A proline in a loop of the target, a HAD domain-containing protein, offers its nonpolar ring to a nanobody. The site around it mixes other nonpolar side chains, including the N-terminal methionine, with acidic ones. All structures and binding effects described here come from computation, and none has been measured at the bench.

Target sequence: MNVLFLDIDGVLNGYRSLIGLGAYPHAVKEDQRERFDWVAVGMIRRVCEECDVSIVLSSSWRIGMDNTHEIANFLDLPIIDKTPYHNDRNSCRGYEIADWLMCNLHERYAIIDDDSDMLPDQKPYFVQTEHKNGMQVEHYLKLRRIFGNPDKSLEKSCNLTFLEGE

Starting nanobody sequence: EVQLQASGGGLVQPGGSLRLSCAASGITLPFHLTSWYRQAPGKQREVVATISKKGSTVYQDSVEGRFTISRDMAKNTVYLQMNSLKPEDTAVYFCNAFLFRGYVEEYWGQGTQVTVSS

Co-folded model of the target and the binder:
């Protein structure tokens, strides 16, 4: 099982979509559907289809609700679980992800998030977005490489070269 | 409408073998993700094996090399072949499946008891 740890804010929305769409989404509600960057959602779905990936939600949207299936159904994404929530003493997103990885089966994993709060050993698998744009084509291509299924023709067409950690 | 029927548990001596079956009805294989879980008395439920829609498999370290997850599309069934059984494999075993067809559905089978003792 390949696993993608997915953040929502700064990945499936950002300043570009705020400006273009008029508001941020704050909930998976029908009257907020148009506030999501559905191109970014589509790219995430394509990674999951092409790379045999399931999603674990790492976003703050997972807090306070038993709503994983609701978010999955709204976004049309294969979200099967969420990371544990650490009630913030010295916790970071990276510790929550590490806890999930320790207790659950996976083959390969990746993280997509606009925050840099990852552990050192997670950084080779971390695809960081810029909050101003959210997920872009270079993030899609990097995720494909991490999962061992690169889109080499699109990489060439975009003139992108990826450096893996040494 | 979709149902999972887990079966094949029983009492077996150490070193023995069992094959668990998870028969699906109301839909045809493959699922997006199918897993076998186990729960020993007083312990948390844990995942032991997983098979993806494309047939990729992952195993818990303690069972790798002894357990094999597989599926038979003609019988609409996912299996767990358990060989070289040990007393620590004693647990209730559950099958779990995720279905993704425009939305996500999760299904659990009823548990089947596996007991390994002399």
């Amino acid at each position: 099982m390949n696993v993608l740890f997915l953040d929502i804010d700064g990945v499936l929305n950002g300043y570009r979509s705020l400006i273009g769409l008029g508001a941020y989404p704050h909930a998976v509600k029908e009257d907020q559907r148009e506030r999501f960057d559905w191109v970014a959602v589509g790219m995430i779905r394509r990674v999951c289809e092409e790379c045999d990936v399931s999603i674990v939600l790492s976003s703050s949207w997972r807090i306070g609700m038993d709503n994983t299936h609701e978010i999955a159904n709204f976004l049309d994404l294969p979200i099967i679980d969420k990371t544990p929530y650490h009630n913030d003493r010295n916790s970071c997103r990276g510790y929550e992800i590490a806890d999930w990885l320790m207790c659950n089966l996976h083959e390969r994993y990746a993280i997509i998030d606009d925050d840099s709060d990852m552990l050192p050993d997670q950084k080779p698998y971390f695809v960081q977005t810029e909050h101003k744009n959210g997920m872009q084509v270079e993030h899609y291509l990097k995720l494909r490489r991490i999962f061992g299924n690169p889109d080499k023709s699109l990489e060439k067409s975009c003139n992108l070269t990826f450096l893996e950690g040494e | 409408e979709v149902q999972l029927q887990a079966s094949g548990g029983g009492l077996v001596q150490p070193g023995g073998s069992l094959r668990l079956s998870c028969a699906a009805s109301g839909i045809t294989l493959p699922f997006h993700l199918t897993s076998w879980y186990r729960q020993a008395p007083g312990k948390q439920r844990e995942v032991v094996a997983t098979i993806s829609k494309k047939g990729s498999t992952v195993y818990q370290d303690s069972v790798e090399g002894r357990f094999t997850i597989s599926r038979d599309m003609a019988k609409n069934t996912v299996y767990l072949q358990m060989n070289s059984l040990k007393p620590e494999d004693t647990a209730v075993y559950f099958c779990n499946a995720f279905l993704f067809r425009g939305y996500v559905e999760e299904y659990w089978g009823q548990g089947t008891q596996v007991t390994v003792s002399s």

Residues are numbered sequentially along each chain, with no antibody convention applied, and the proline is target Pro78. Each design is made from, and compared with, the best one so far, called the reference.

## Design 1: L33V/K54R

Binder Leu33, in CDR1, rests against target Met1 and Ile80. Binder Lys54, in CDR2, lies along target Asp52 and hydrogen-bonds to the backbone of Glu49 and Glu50. Shortening the leucine and exchanging the lysine for arginine is predicted to be harmful. No reliable binding geometry emerges. Valine may fall short of its partners, or arginine may fit the backbone poorly, but the two effects cannot be separated.

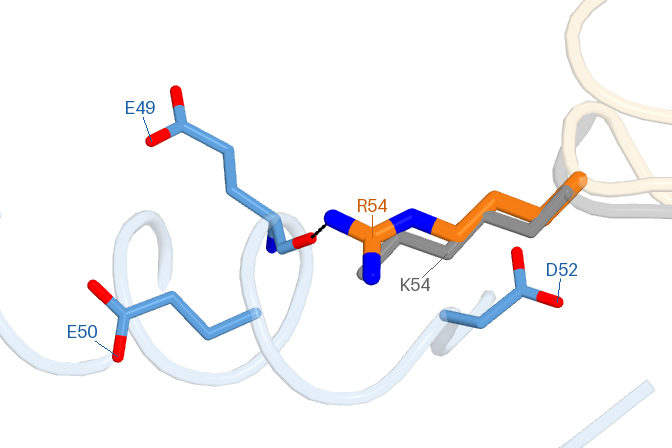
K54R beside target Glu49, Glu50 and Asp52, with the old side chain gray, the new one orange and target residues blue. Each close-up shows one of several predicted models, with close polar atoms joined by dashes; some don't hold up in repeat predictions, and the text doesn't count them.

## Design 2: L33K

Lysine replaces binder Leu33, the partner of target Met1 and Ile80. The change is predicted to be very harmful, and the nanobody cannot be placed with confidence. A charged amine probably gives up water here without finding a compensating partner.

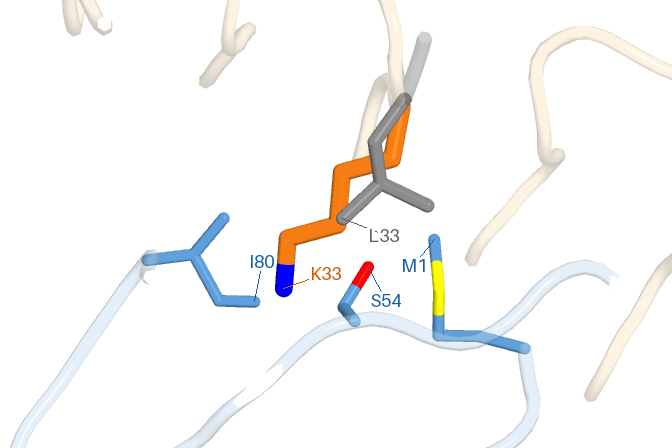
L33K with target Met1, Ser54 and Ile80.

## Design 3: K54H/V58P

In CDR2, histidine replaces the lysine that reaches target Glu49, Glu50 and Asp52, and proline replaces the valine that touches target Leu105 and His106. The pair is predicted to be harmless but brings no gain, so the starting nanobody remains the reference.

Binder His54 trades the backbone hydrogen bonds for one to target Asp52, while Pro58 keeps only target Leu105. Elsewhere, binder Ser56 gains a bond to the backbone of target Met1, and binder Phe100 loses touch with target Leu77. Gains and losses may roughly cancel.

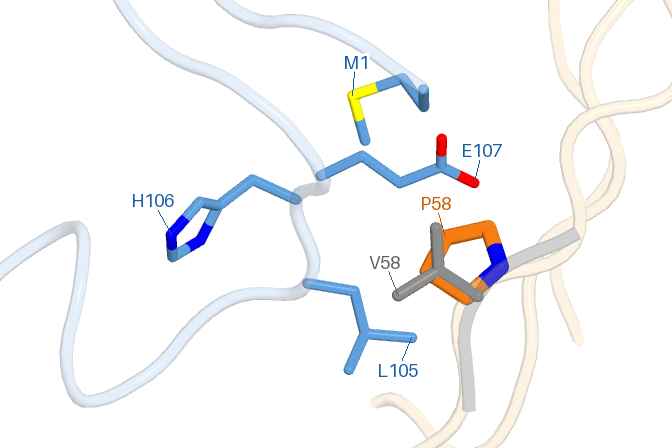
V58P among target Met1, Leu105, His106 and Glu107.

## Design 4: L33Y

Tyrosine takes the place of binder Leu33 opposite target Met1 and Ile80. This is predicted to be strongly harmful, leaving no dependable model of the complex. Read alongside the valine and lysine designs, it suggests a preference for a nonpolar side chain of about leucine's size and shape.

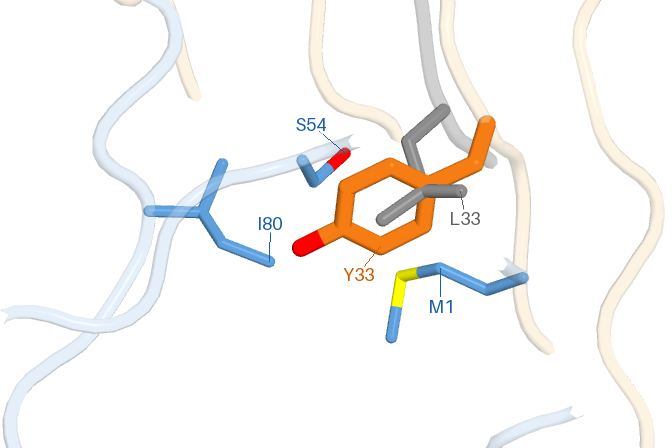
L33Y facing target Met1, Ser54 and Ile80.

## Design 5: S52L

The hydroxyl of binder Ser52, in CDR2, hydrogen-bonds to target Asp52. Leucine here is predicted to be very harmful. The bound arrangement becomes uncertain, plausibly because leucine removes a donor and crowds the carboxylate with hydrocarbon.

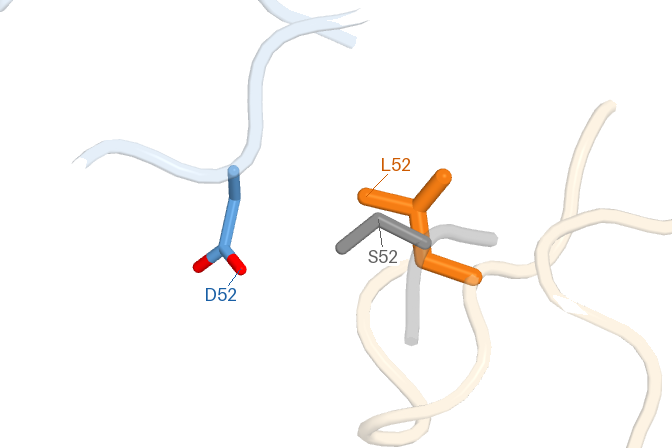
Binder S52L next to target Asp52.

## Design 6: T50Y

Binder Thr50, in CDR2, only grazes target Met1 and Leu105. Enlarging it to tyrosine is predicted to be severely harmful, and no trustworthy placement results. A light contact need not mean spare room, and the ring may simply be too large.

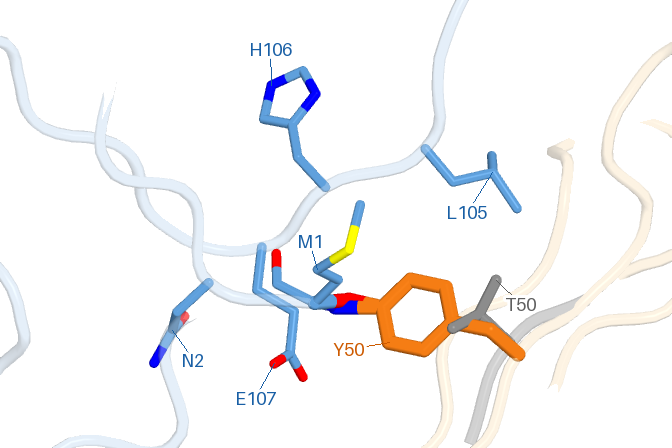
T50Y with target Met1, Asn2, Leu105, His106 and Glu107.

## Design 7: F100Y

Binder Phe100, in CDR3, lies across target Asp76, Leu77 and Pro78. Adding a hydroxyl to its ring is predicted to be helpful, and this design becomes the reference. Tyr100 keeps the packing and hydrogen-bonds to both the side chain and the backbone of target Asp76. The likely advantage is that a ring already in position now also satisfies the loop's polar groups.

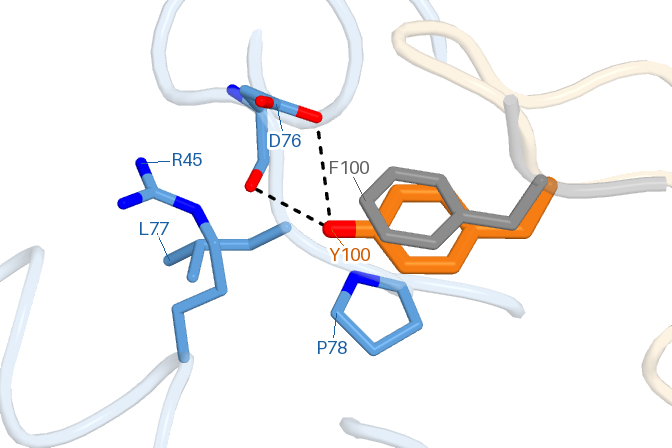
F100Y with target Arg45, Asp76, Leu77 and Pro78.

## Design 8: H32Y

In CDR1, binder His32 hydrogen-bonds to target Ser54 and leans on Pro78. Tyrosine is predicted to be very harmful in this sequence, and the complex has no well-defined geometry. Losing the histidine's hydrogen bond may contribute, though there are no modelled contacts to confirm it.

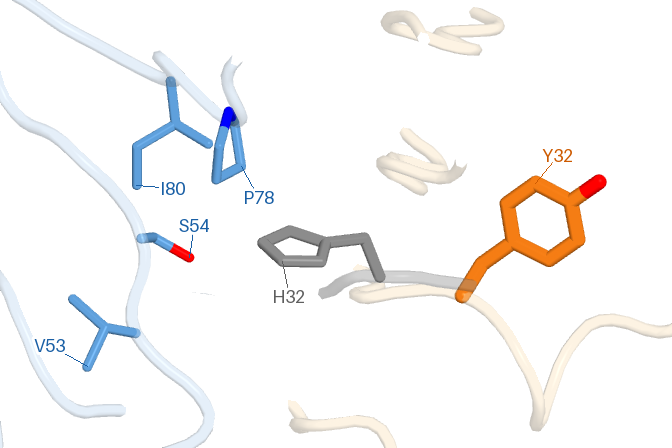
H32Y near target Val53, Ser54, Pro78 and Ile80.

## Design 9: Y59G/F98Q

Binder Tyr59, in CDR2, brushes target Leu105, while binder Phe98, in CDR3, presses against target Ile80. Together, glycine and glutamine are predicted to be highly harmful, with no credible bound structure. Glutamine may cover the isoleucine poorly, and glycine may loosen the nanobody's backbone. Either could be responsible.

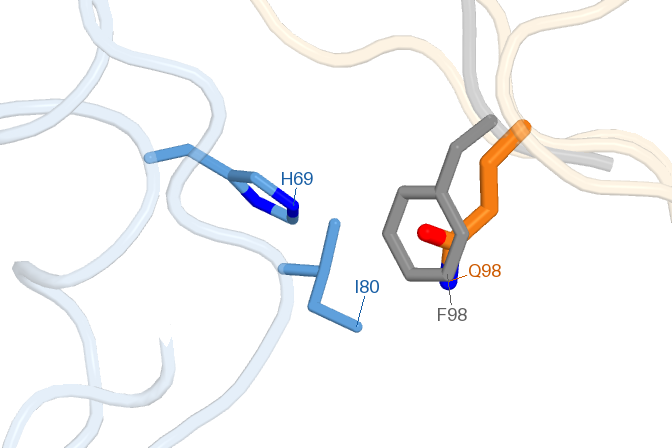
F98Q with target His69 and Ile80.

## Design 10: K53R/S56H

Both changes fall in CDR2, where Lys53 makes marginal contact with target Asp52 and Ser56 hydrogen-bonds to target Glu107. The combination is predicted to be harmful and is not kept. Binder Arg53 stays just as peripheral, and His56 bonds to target Asp52 instead of Glu107. Added bulk may be a burden, but the contacts do not clearly explain the loss.

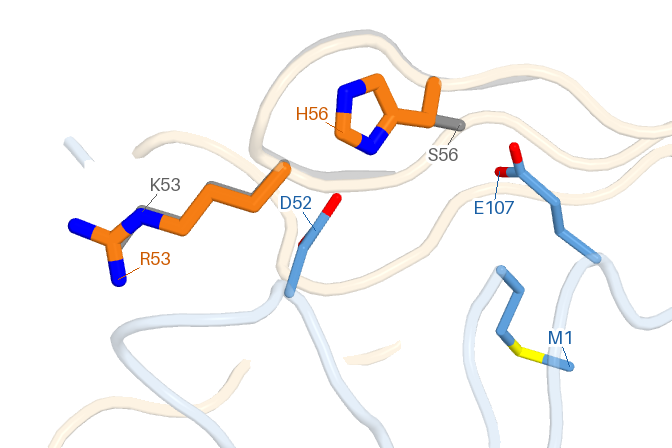
K53R/S56H with target Met1, Asp52 and Glu107.

## Design 11: F31P/S52T

Binder Phe31, in CDR1, has no lasting contact with the target, and binder Ser52 hydrogen-bonds to target Asp52. Proline and threonine at these positions are predicted to be helpful as a pair, and both join F100Y in the reference.

Binder Thr52 keeps the hydrogen bond and adds packing against target Met1 and Asp52, while Pro31 stays off the interface. Binder Ser56 switches its bond from target Glu107 to Asp52, binder Val104 gains packing against target His69 and Asn73, and binder Tyr100 loses its bond to the side chain of target Asp76. Unlike leucine, threonine adds carbon while retaining a hydroxyl, which could explain the gain. Stiffening of CDR1 by proline could also contribute.

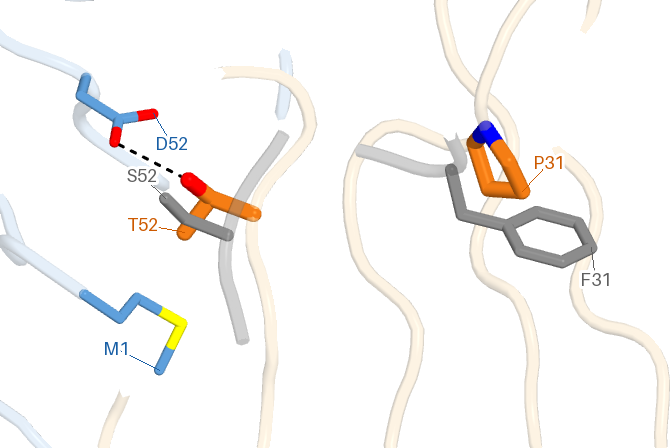
F31P/S52T with target Met1 and Asp52.

## Design 12: H32Y/Y103T

Tyrosine replaces binder His32, the partner of target Ser54 and Pro78, and threonine replaces binder Tyr103, a CDR3 residue that now just skims target Asn73. The changes are predicted to be very harmful. No reliable placement is found, as with H32Y alone, so the threonine need not be the cause.

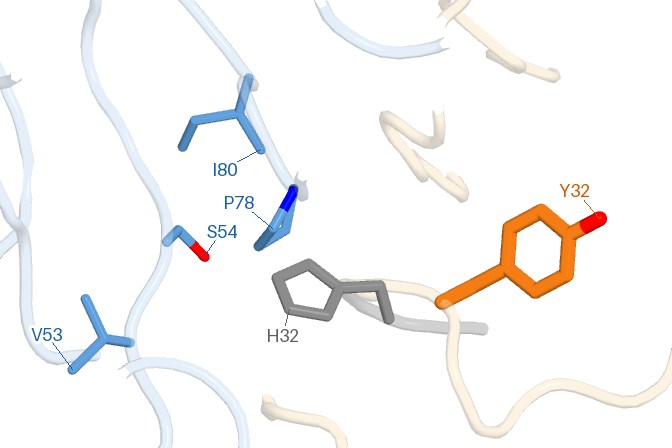
H32Y laid onto the earlier design's pose, with target Val53, Ser54, Pro78 and Ile80.

## Design 13: T28D/H32Y

Within CDR1, aspartate replaces Thr28, which has no steady partner, and tyrosine replaces His32 beside target Ser54 and Pro78. This pairing is predicted to be strongly harmful, and the binding geometry is unresolved. H32Y, shared with designs 8 and 12, is the likelier cause.

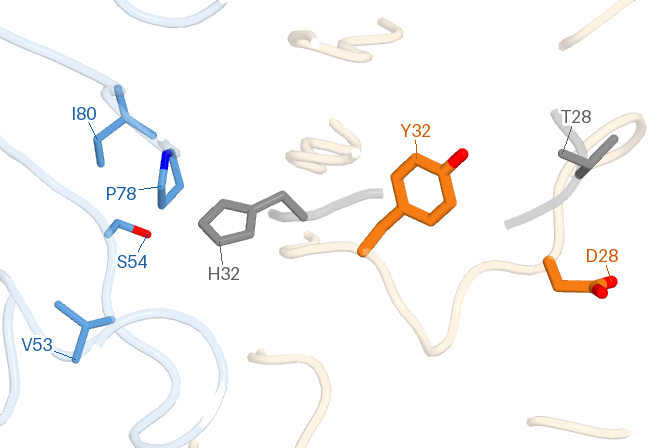
T28D/H32Y with target Val53, Ser54, Pro78 and Ile80.

## Design 14: L29E/H32Y

Glutamate replaces Leu29, another CDR1 residue without a steady partner, and tyrosine replaces His32 beside target Ser54 and Pro78. The pair is predicted to be helpful, and both changes enter the reference.

Binder Tyr32 hydrogen-bonds to the backbone of target Val53 and spreads over Val53, Ser54 and Pro78, so the ring can fit. Binder Glu29 makes no persistent contact with the target. Since the other H32Y designs fare so poorly, L29E may alter the loop in a way that seats the tyrosine, although the contacts do not reveal how.

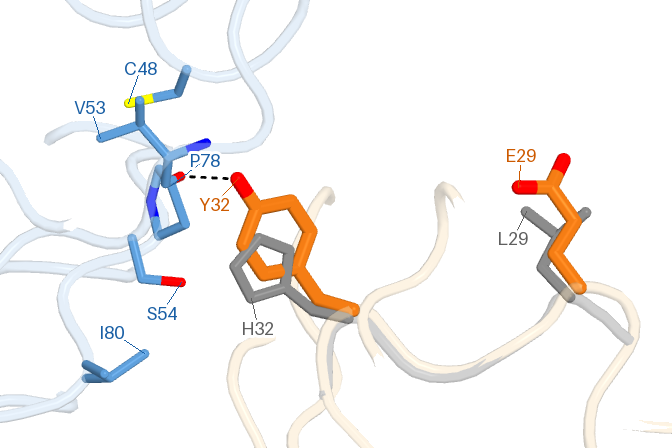
L29E/H32Y with target Cys48, Val53, Ser54, Pro78 and Ile80.

## Design 15: Y32S

Binder Tyr32, bonded to the backbone of target Val53 and covering Ser54 and Pro78, becomes serine. The change is predicted to be very harmful, leaving the nanobody without a settled position. Serine retains a hydroxyl but probably can neither reach that backbone nor replace the ring's packing.

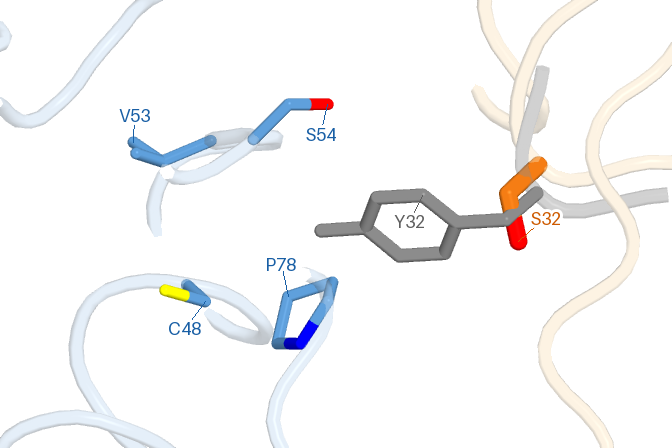
Y32S with target Cys48, Val53, Ser54 and Pro78.

## Design 16: Y100Q

In the reference, binder Tyr100 rests on target Asp76, Leu77 and Pro78. Glutamine in its place is predicted to be severely harmful, and no convincing complex forms. Glutamine can make hydrogen bonds, yet it is phenylalanine and tyrosine that support a modelled interface, which points to the aromatic ring as the main requirement.

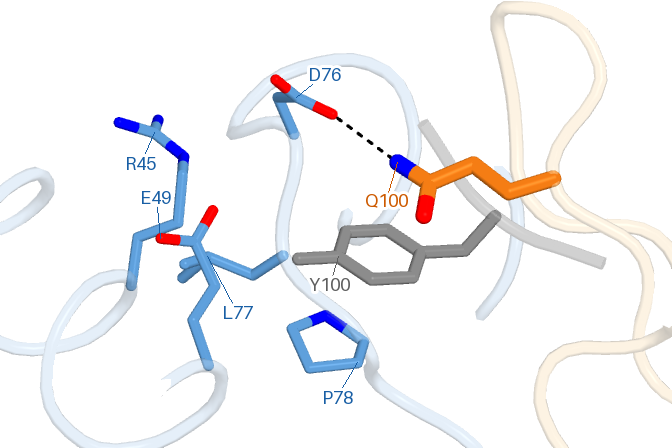
Y100Q with target Arg45, Glu49, Asp76, Leu77 and Pro78.

## Design 17: T28D

Binder Thr28, in CDR1 and without steady target contact, becomes aspartate. This single change is predicted to be helpful and is carried forward. Asp28 finds no steady partner either, so contacts do not account for the gain, which may reflect loop shape or longer-range electrostatics. The result supports the view that T28D is not the main problem in design 13.

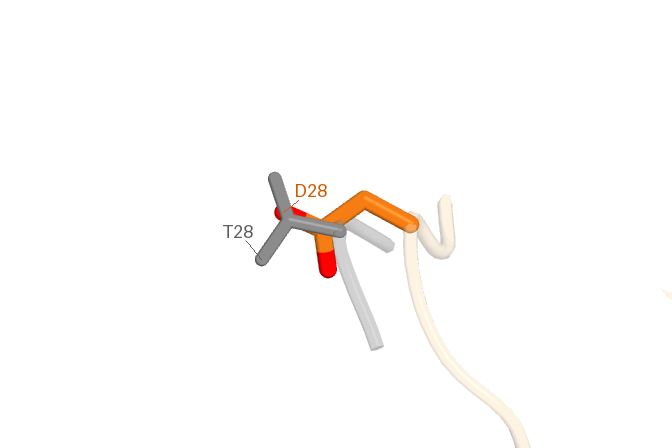
T28D, with no target residue close enough to be drawn.

## What the target asks of a binder

Design 17 is the best overall. It carries T28D/L29E/F31P/H32Y/S52T/F100Y, is predicted to be far better than the starting nanobody, and has a confidently modelled interface.

Final sequence: EVQLQASGGGLVQPGGSLRLSCAASGIDEPPYLTSWYRQAPGKQREVVATITKKGSTVYQDSVEGRFTISRDMAKNTVYLQMNSLKPEDTAVYFCNAFLYRGYVEEYWGQGTQVTVSS

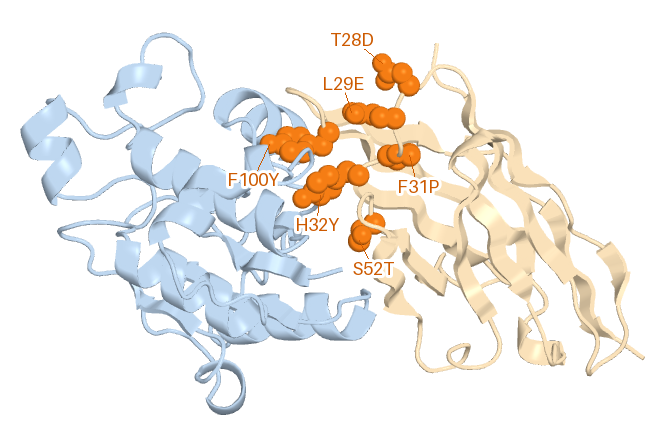
The whole final complex, with the target pale blue, the binder pale orange and side chains that differ from the start as orange spheres.

The predictions favor aromatic rings at binder positions 32 and 100, both against target Pro78. Tyrosines there also hydrogen-bond to the target, at the Val53 backbone and Asp76 respectively, although Tyr32 is favored only in designs that contain Glu29. Aspartate is favored at nearby position 28, without any steady contact.

The target's nonpolar residues are matched in kind: binder Leu33 meets target Met1 and Ile80, Phe98 meets target Ile80, and Val58 and framework Val47 meet target Leu105. Binder Val104 sits against target His69 and Ala72 and bonds through its backbone to Asn73. Opposite target Asp52, the predictions favor a small hydroxyl-bearing residue at binder position 52, with binder Lys54 reaching the backbone of target Glu49.

They disfavor lysine or tyrosine at binder position 33, bulky replacements at 50 and 52, and loss of the ring at 32 or 100.